The target is a MATH domain-containing protein from Eutrema salsugineum.

Target sequence: MGNQPDEKFTWVIKNFSSLQSKRIYSDIFVVGSCRWRLVAYPKGNDMANHISLFLAVSNSEILPVGWRIHAKYSFTIVNQLSDKLSRHEESQQKWYDQNALAWGYRNIITLTKLNDKEGFLVNGKLIVAVKVEVLEVVGKFEESSPVMETIDGFQVLPSQTNREIFLGGFAKN

Starting minibinder: MKLEKDYFMKIRKSNIGIPLIEIYKKLPNGEEALKGRIEIDENGKYYAAKNEEVKKILKKYFGID

Folding the sequences together gives this model.
Amino acid sequence: MGNQPDEKFTWVIKNFSSLQSKRIYSDIFVVGSCRWRLVAYPKGNDMANHISLFLAVSNSEILPVGWRIHAKYSFTIVNQLSDKLSRHEESQQKWYDQNALAWGYRNIITLTKLNDKEGFLVNGKLIVAVKVEVLEVVGKFEESSPVMETIDGFQVLPSQTNREIFLGGFAKN
Amino acid sequence: MKLEKDYFMKIRKSNIGIPLIEIYKKLPNGEEALKGRIEIDENGKYYAAKNEEVKKILKKYFGID
């Protein structure tokens, strides 16, 4: 339960004030045998004067029809001047599925808070983090027949690198 | 919208407003299996393909290498 020391992912967003993209993506990371990424809207997702931040399932197309993932997550906006001033959002529990690929906040922090000497945006860098715990996976990942685990060694494990995570092939398709 | 034999696409948005092009294969049993996805961005850099056949579709119809 508390045995996930690598369940925290930190995203350093460089040159934040010069970003022109509507939304930006972190690298993909693995927690609980699921692939995730952060999605940020630097000027908000239908929310003026804010950053929007979301945790999204990545590569859901390799999951079986009817997949669902129950996850607990909490965001942190890091204060680079003092960790005591970091903003820790209350944890949330959400179900992810084909119709709900991402969850988070349209209003995680105001742009006003970032553009002052408050310690969140320093040298053009904004640092955000997420803690993720996978509570339940419905579908193929739930000890479906040993055939899935033995067909091609397809699995998502904490010890596997992206190079070992399936090169675009779902074996039985 | 039909792409190749047994492949078609659906256009939608994710629940946070990301435009998606989803590539499906119609299976013999009538099921529609998701085989690929393009997340539309001004940069166009986020896509996934289940296998080489889908990668060829991405290249042929969407210019994605």
């Amino acid at each position: 339960m508390g045995n996930q020391p690598d369940e925290k992912f930190t995203w350093v967003i460089k040159n934040f004030s010069s970003l022109q993209s509507k939304r930006i993506y972190s690298d993909i990371f693995v927690v609980g045998s699921c692939r995730w990424r952060l999605v940020a809207y630097p000027k908000g997702n239908d929310m003026a004067n804010h950053i929007s931040l979301f945790l999204a399932v990545s590569n859901s197309e390799i999951l079986p029809v009817g997949w669902r993932i129950h996850a607990k997550y909490s965001f942190t906006i890091v204060n680079q001047l003092s960790d005591k001033l970091s903003r820790h959002e209350e944890s949330q529990q959400k179900w992810y599925d084909q119709n709900a690929l991402a969850w988070g906040y349209r209003n995680i922090i105001t742009l006003t808070k970032l553009n002052d000497k408050e310690g969140f945006l320093v040298n053009g860098k904004l640092i955000v983090a997420v803690k993720v715990e996978v509570l339940e996976v419905v579908g193929k990942f739930e000890e479906s027949s040993p055939v899935m685990e033995t067909i091609d060694g397809f699995q998502v494990l904490p010890s596997q690198t992206n190079r070992e995570i399936f090169l675009g092939g779902f074996a039985k398709n | 919208m039909k792409l190749e034999k047994d492949y078609f696409m659906k256009i939608r948005k994710s629940n946070i407003g990301i435009p998606l092009i989803e590539i499906y294969k119609k299976l013999p049993n009538g099921e529609e299996a998701l085989k690929g996805r393009i997340e539309i961005d001004e940069n166009g850099k986020y896509y996934a393909a289940k296998n080489e056949e889908v990668k060829k579709i991405l290249k042929k119809y969407f210019g994605i290498d």

Every structure and binding outcome here is a prediction from a modeled interface, not a measurement.

## Mutant 1

What happens if the binder's arginine 12 changes to glutamate?

Prediction: Affinity falls in the model. Arg12 hydrogen-bonds to the backbone of target Gln98, whereas the mutant cannot be placed reliably. Glutamate reverses the charge and probably cannot donate that bond. The starting design remains the incumbent.

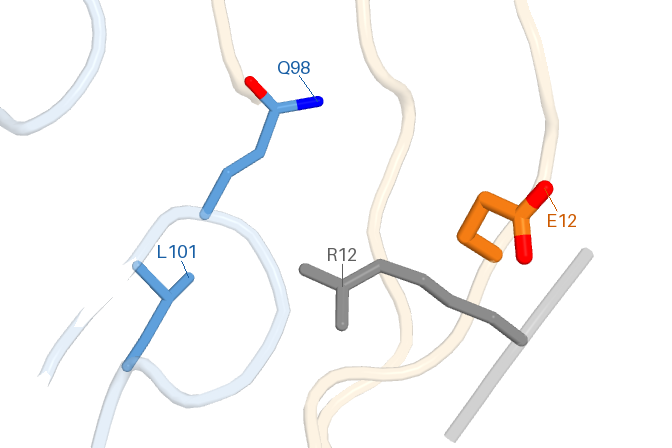
Arginine 12 to glutamate near Gln98 and Leu101, with the old side chain gray, the new one orange and target residues blue. Dashes in these pictures mark polar contacts in a single prediction; the description keeps to bonds found in a majority of the models.

## Mutant 2

What about arginine 12 to serine, arginine 37 to leucine and lysine 50 to tyrosine?

Prediction: Together they are predicted to impair binding severely. In the incumbent, Arg37 hydrogen-bonds to target Ser60 and forms a salt bridge with Glu61, while Lys50 grazes Glu61 and Ile62. No dependable pose emerges. Losing both arginines may be responsible, but the effects cannot be separated.

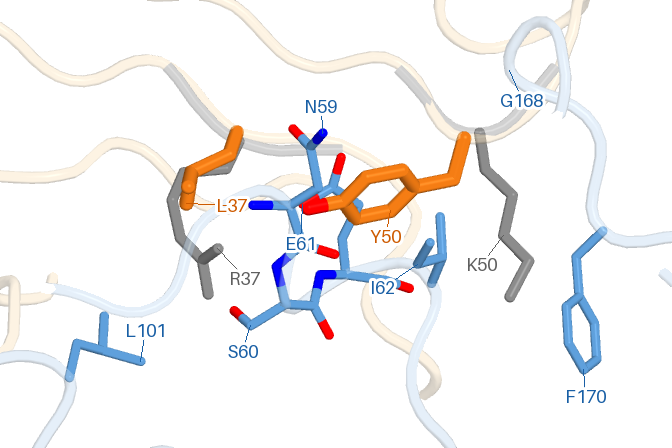
Lysine 50 to tyrosine and arginine 37 to leucine, overlaid on the earlier pose near target Ser60, Glu61 and Ile62.

## Mutant 3

How do arginine 12 to glutamine, glutamate 39 to threonine and alanine 49 to valine fare?

Prediction: This mutant is far less likely to bind, by the model, and its placement is uncertain. Threonine cannot reproduce Glu39's salt bridge with the target's Arg37, and Arg12 is gone again. Ala49 has no persistent target contact to lose.

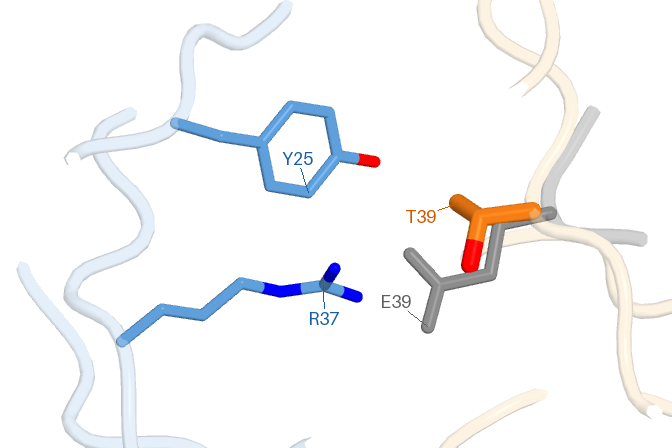
Glutamate 39 to threonine, overlaid on the earlier pose beside target Tyr25 and Arg37.

## Mutant 4

What follows from changing isoleucine 16 to threonine?

Prediction: Computed affinity drops. From a binder loop, Ile16 nestles against target Val39, Phe54 and Ala102, its backbone hydrogen-bonding to Tyr41 and Asn45. The mutant has no clear pose. Smaller, more polar threonine probably suits this hydrophobic patch less well.

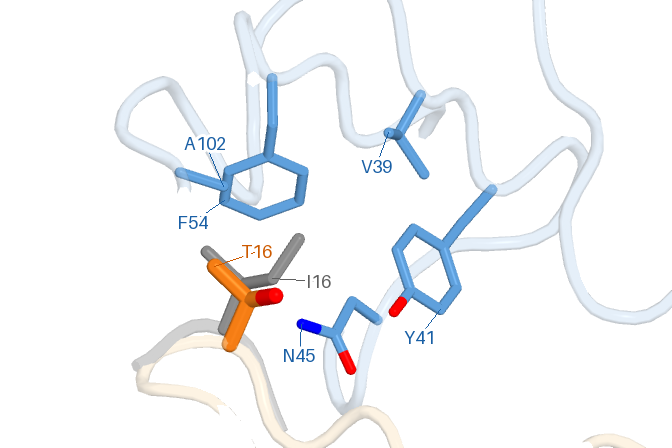
Isoleucine 16 to threonine among target Val39, Tyr41, Asn45, Phe54 and Ala102.

## Mutant 5

What do arginine 12 to leucine, serine 14 to glutamine and glutamate 39 to leucine do?

Prediction: They are computed to be highly unfavorable, leaving the pose unresolved. Leucine side chains can make neither Arg12's hydrogen bond nor Glu39's salt bridge, which may explain the result. The original Ser14 only brushes target Leu101.

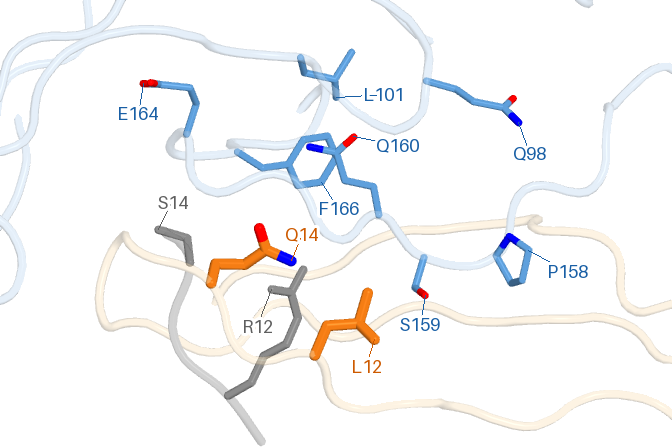
Serine 14 to glutamine and arginine 12 to leucine, with target Gln98, Leu101 and Phe166.

## Mutant 6

Suppose isoleucine 18 becomes valine, leucine 20 phenylalanine and glutamate 22 arginine?

Prediction: Modeled affinity falls steeply, with no trustworthy pose. Along this binder strand, Ile18 rests against target Arg23 and Tyr25, Leu20 skims Leu101, and Glu22 hydrogen-bonds to Gln98. Reduced packing, added bulk or reversed charge could each contribute.

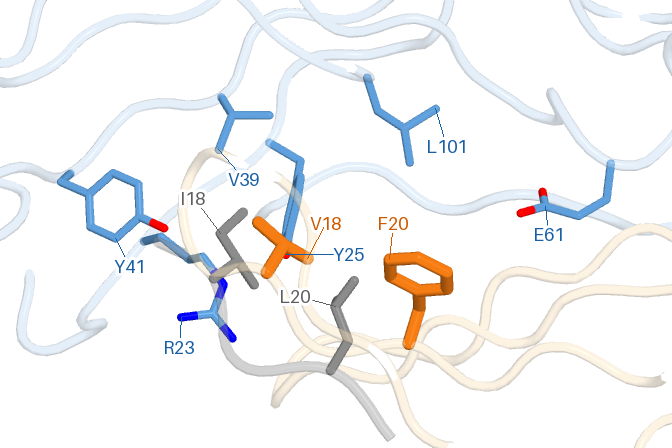
Isoleucine 18 to valine and leucine 20 to phenylalanine near target Arg23, Tyr25 and Leu101.

## Mutant 7

What comes of glycine 17 to proline, aspartate 41 to glutamate and lysine 50 to methionine?

Prediction: The trio is predicted to diminish binding greatly, and the model cannot settle on a pose. The original contacts are all light: Gly17 with target Arg23 and Tyr41, Asp41 with Arg23 and Tyr25, Lys50 with Glu61 and Ile62. They explain little, though proline might distort the strand beside the binder's Ile16.

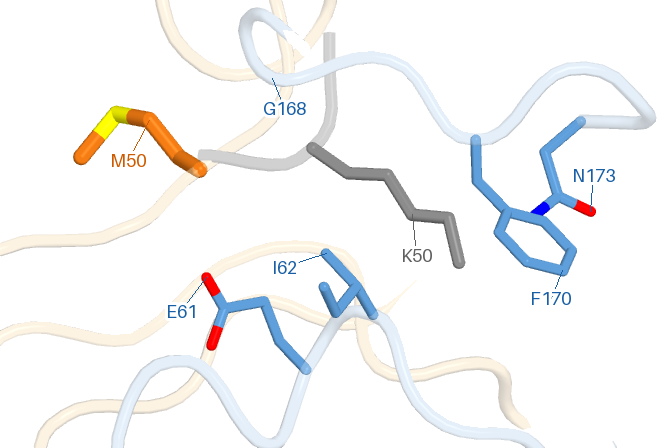
Lysine 50 to methionine, overlaid on the earlier pose near target Glu61 and Ile62.

## Mutant 8

How does lysine 45 to phenylalanine affect the binder?

Prediction: The change is predicted to boost binding. Lys45, on a strand, has no lasting target contact, but Phe45 makes a backbone-to-backbone hydrogen bond with target Ala171. The pose shifts, bringing binder Glu31 against target Val65 and binder Leu34 against Ser60. Phenylalanine favors strands, which may help position its backbone. This mutant becomes the incumbent.

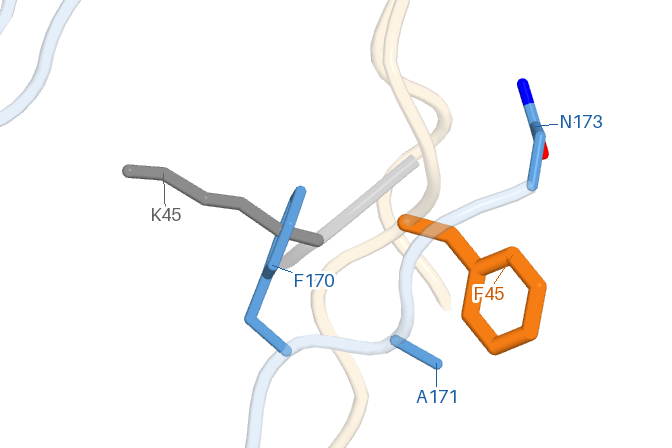
Lysine 45 to phenylalanine with target Phe170, Ala171 and Asn173.

## Mutant 9

What if isoleucine 16 changes to aspartate?

Prediction: Binding becomes much less likely in the model. The incumbent's Ile16 still lies against target Phe54 and Ala102, while the mutant has no reliable placement. As with threonine, hydrophobic contact is probably lost, now with the added cost of burying a charge.

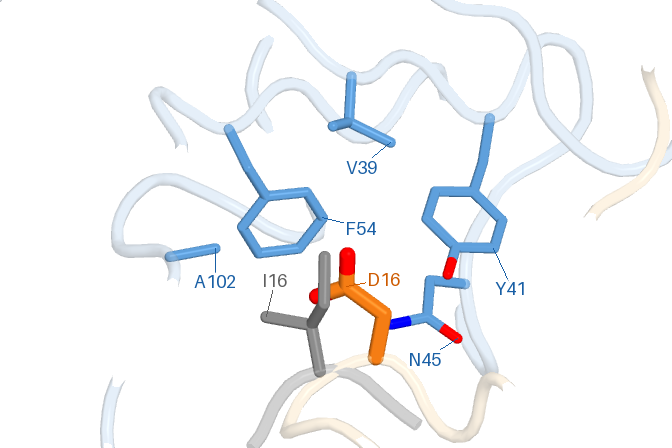
Isoleucine 16 to aspartate, overlaid on the earlier pose near target Phe54 and Ala102.

## Mutant 10

And asparagine 43 to aspartate?

Prediction: Computed affinity rises. This loop residue trades a backbone hydrogen bond with target Asn173 for one with Phe166, and its new charge pairs with Arg163. As the pose adjusts, binder Phe45, Tyr46 and Tyr47 meet target Glu164, Arg163 and Asn162 respectively, while binder Glu42 loses Ser21 and Lys22. The gains apparently outweigh the losses, and this mutant takes over as incumbent.

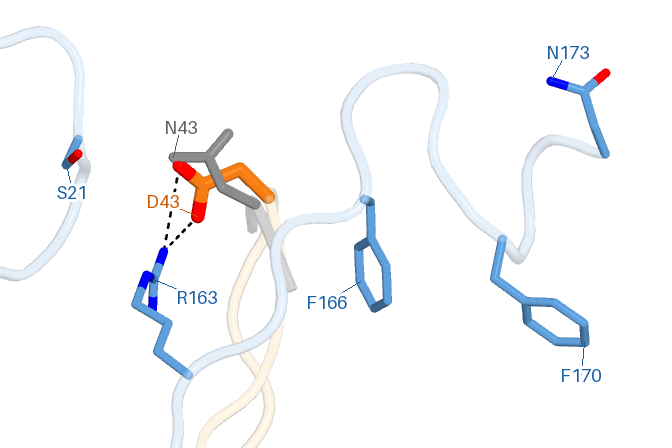
Asparagine 43 to aspartate with target Arg163, Phe166 and Asn173.

## Mutant 11

Where does alanine 33 to arginine lead?

Prediction: It is computed to be unfavorable. Ala33 only grazes target Val65. Arg33 lies against it, but binder Glu31 loses its own contact there. One contact merely replaces another, and a charged group may be a poor addition beside valine.

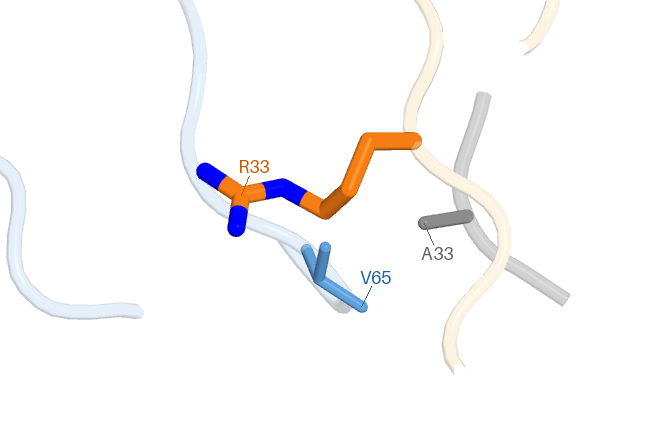
Alanine 33 to arginine beside target Val65.

## Mutant 12

What results from aspartate 43 to glutamate, isoleucine 64 to valine and aspartate 65 to glutamine?

Prediction: The combination is predicted to improve binding. In a shifted pose, position 43 gives up target Arg163 and Phe166 for a backbone hydrogen bond with Leu157. The binder's previously unengaged tail reaches target Gln155: Val64 brushes it, while Gln65 leans on it and hydrogen-bonds through its backbone. Binder Lys50 loses target Glu61. No change can be credited alone, and all three enter the incumbent.

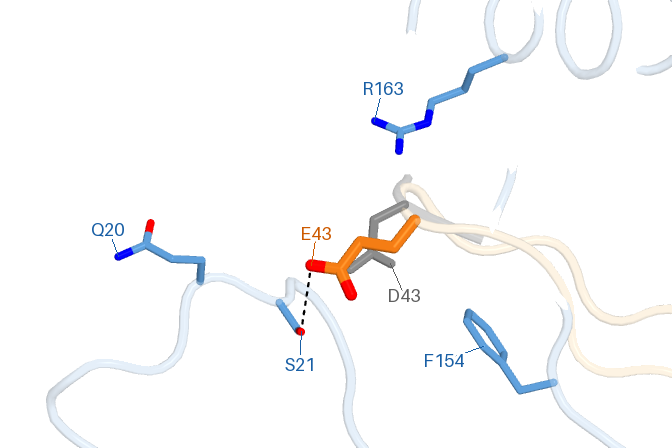
Aspartate 43 to glutamate, with the old binder overlaid on the new pose near target Phe154 and Arg163.

## Mutant 13

What is the effect of glycine 44 to lysine?

Prediction: Affinity falls sharply in the model. Gly44 lightly contacts the target from Phe154 to Leu157, whereas Lys44 holds no stable contact. The shifted pose restores binder Ile16's contacts with target Val39 and Tyr41, and Glu39's salt bridge with target Arg37, without compensating. Glycine's small size or flexibility may let this strand approach closely.

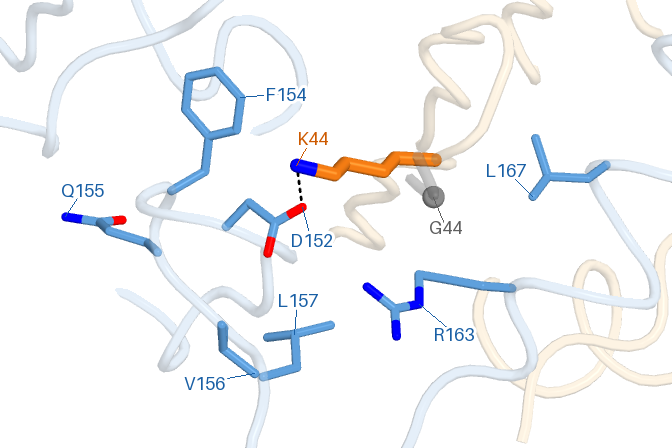
Glycine 44 to lysine beside target Phe154, Gln155, Val156 and Leu157.

## Mutant 14

How does the model respond to aspartate 41 to tyrosine?

Prediction: The change is predicted to impair binding heavily. Asp41 now forms a salt bridge with target Arg23. Tyr41 instead contacts the target's Tyr25 and hydrogen-bonds to its Arg37, in a different pose. The bulky, neutral ring apparently cannot replace the charge pair.

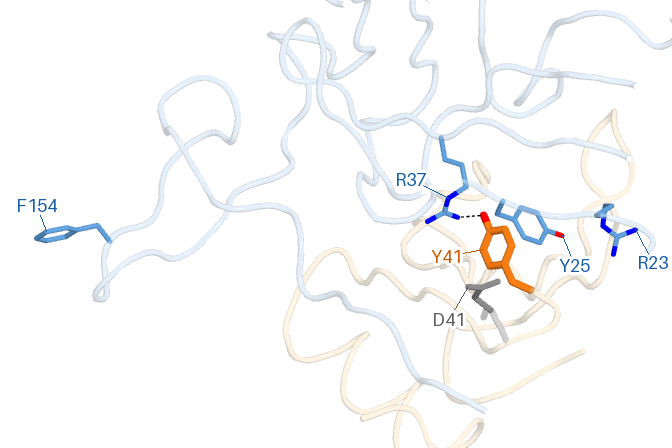
Aspartate 41 to tyrosine with target Arg23, Tyr25 and Arg37.

## Mutant 15

What about arginine 37 to lysine, glutamate 43 to aspartate and alanine 48 to serine?

Prediction: Modeled affinity is essentially unchanged. Lys37 keeps the salt bridge with target Glu61, and Ser48 hydrogen-bonds to Glu61 where alanine simply rested against it. With a shift in pose, Asp43 regains target Arg163 and Phe166 in place of Leu157, and binder Gln65 meets Glu164. These conservative swaps may each be tolerated or may offset one another. The incumbent stays.

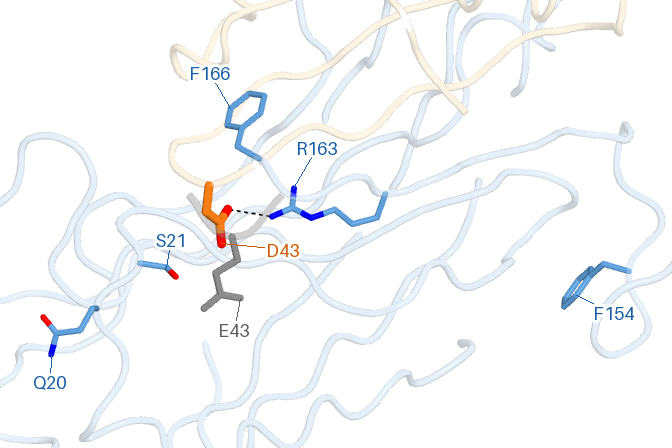
Glutamate 43 to aspartate with target Phe154, Arg163 and Phe166.

## Mutant 16

What happens when lysine 55 changes to leucine?

Prediction: Computed binding holds about level. From the binder's helix, either side chain rests against target Ile151, suggesting that lysine's hydrocarbon stem already supplies the contact. The incumbent is retained.

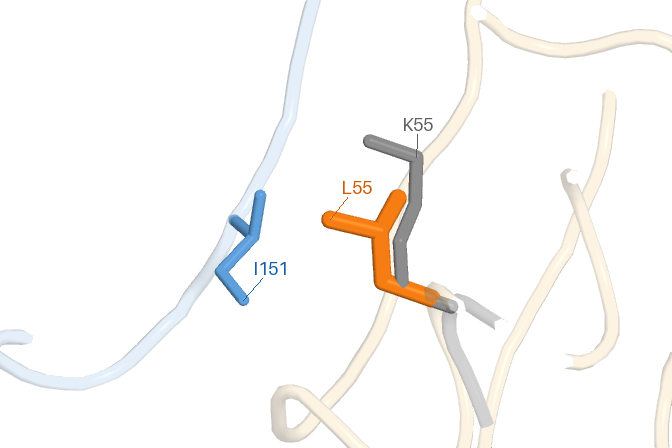
Lysine 55 to leucine beside target Ile151.

## What the predictions favor

The best design is mutant 12, with a confidently modeled interface and far better predicted binding than the start. It carries Glu43, Phe45, Val64 and Gln65.

Final sequence: MKLEKDYFMKIRKSNIGIPLIEIYKKLPNGEEALKGRIEIDEEGFYYAAKNEEVKKILKKYFGVQ

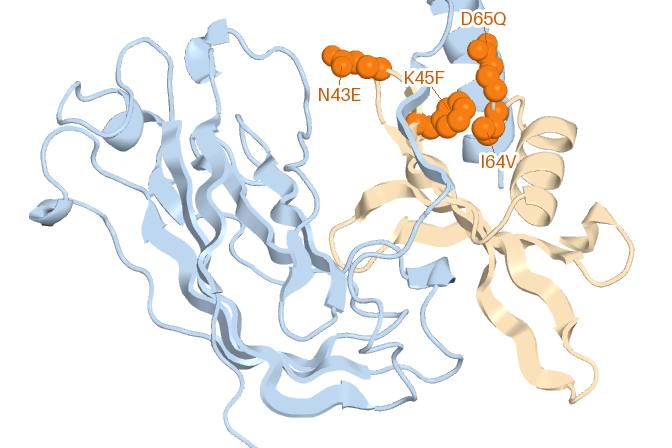
The final complex, with the target pale blue, the binder pale orange and side chains that differ from the start as orange spheres.

The predictions favor a hydrophobic side chain at binder position 16, against target Phe54 and Ala102, and arginine at 12, reaching the Gln98 backbone. They favor aspartate at 41, opposite target Arg23, and appear to accept either arginine or lysine at 37, opposite Glu61. Binder Ile18 and Glu22 also hold contacts, though neither was changed alone.

Along the target's Ile151 to Leu157 stretch, the model favors backbone pairing through binder positions 43, 45, 47 and 49. That goes with an acidic residue at 43, glycine at 44 and phenylalanine at 45, whose ring finally lies against target Gln155, Leu157 and Phe166. The binder's tail adds contact with Gln155, and position 55 accepts lysine or leucine.

The predictions argue against threonine or aspartate at binder position 16, glutamate at 12, arginine at 33, tyrosine at 41 and lysine at 44.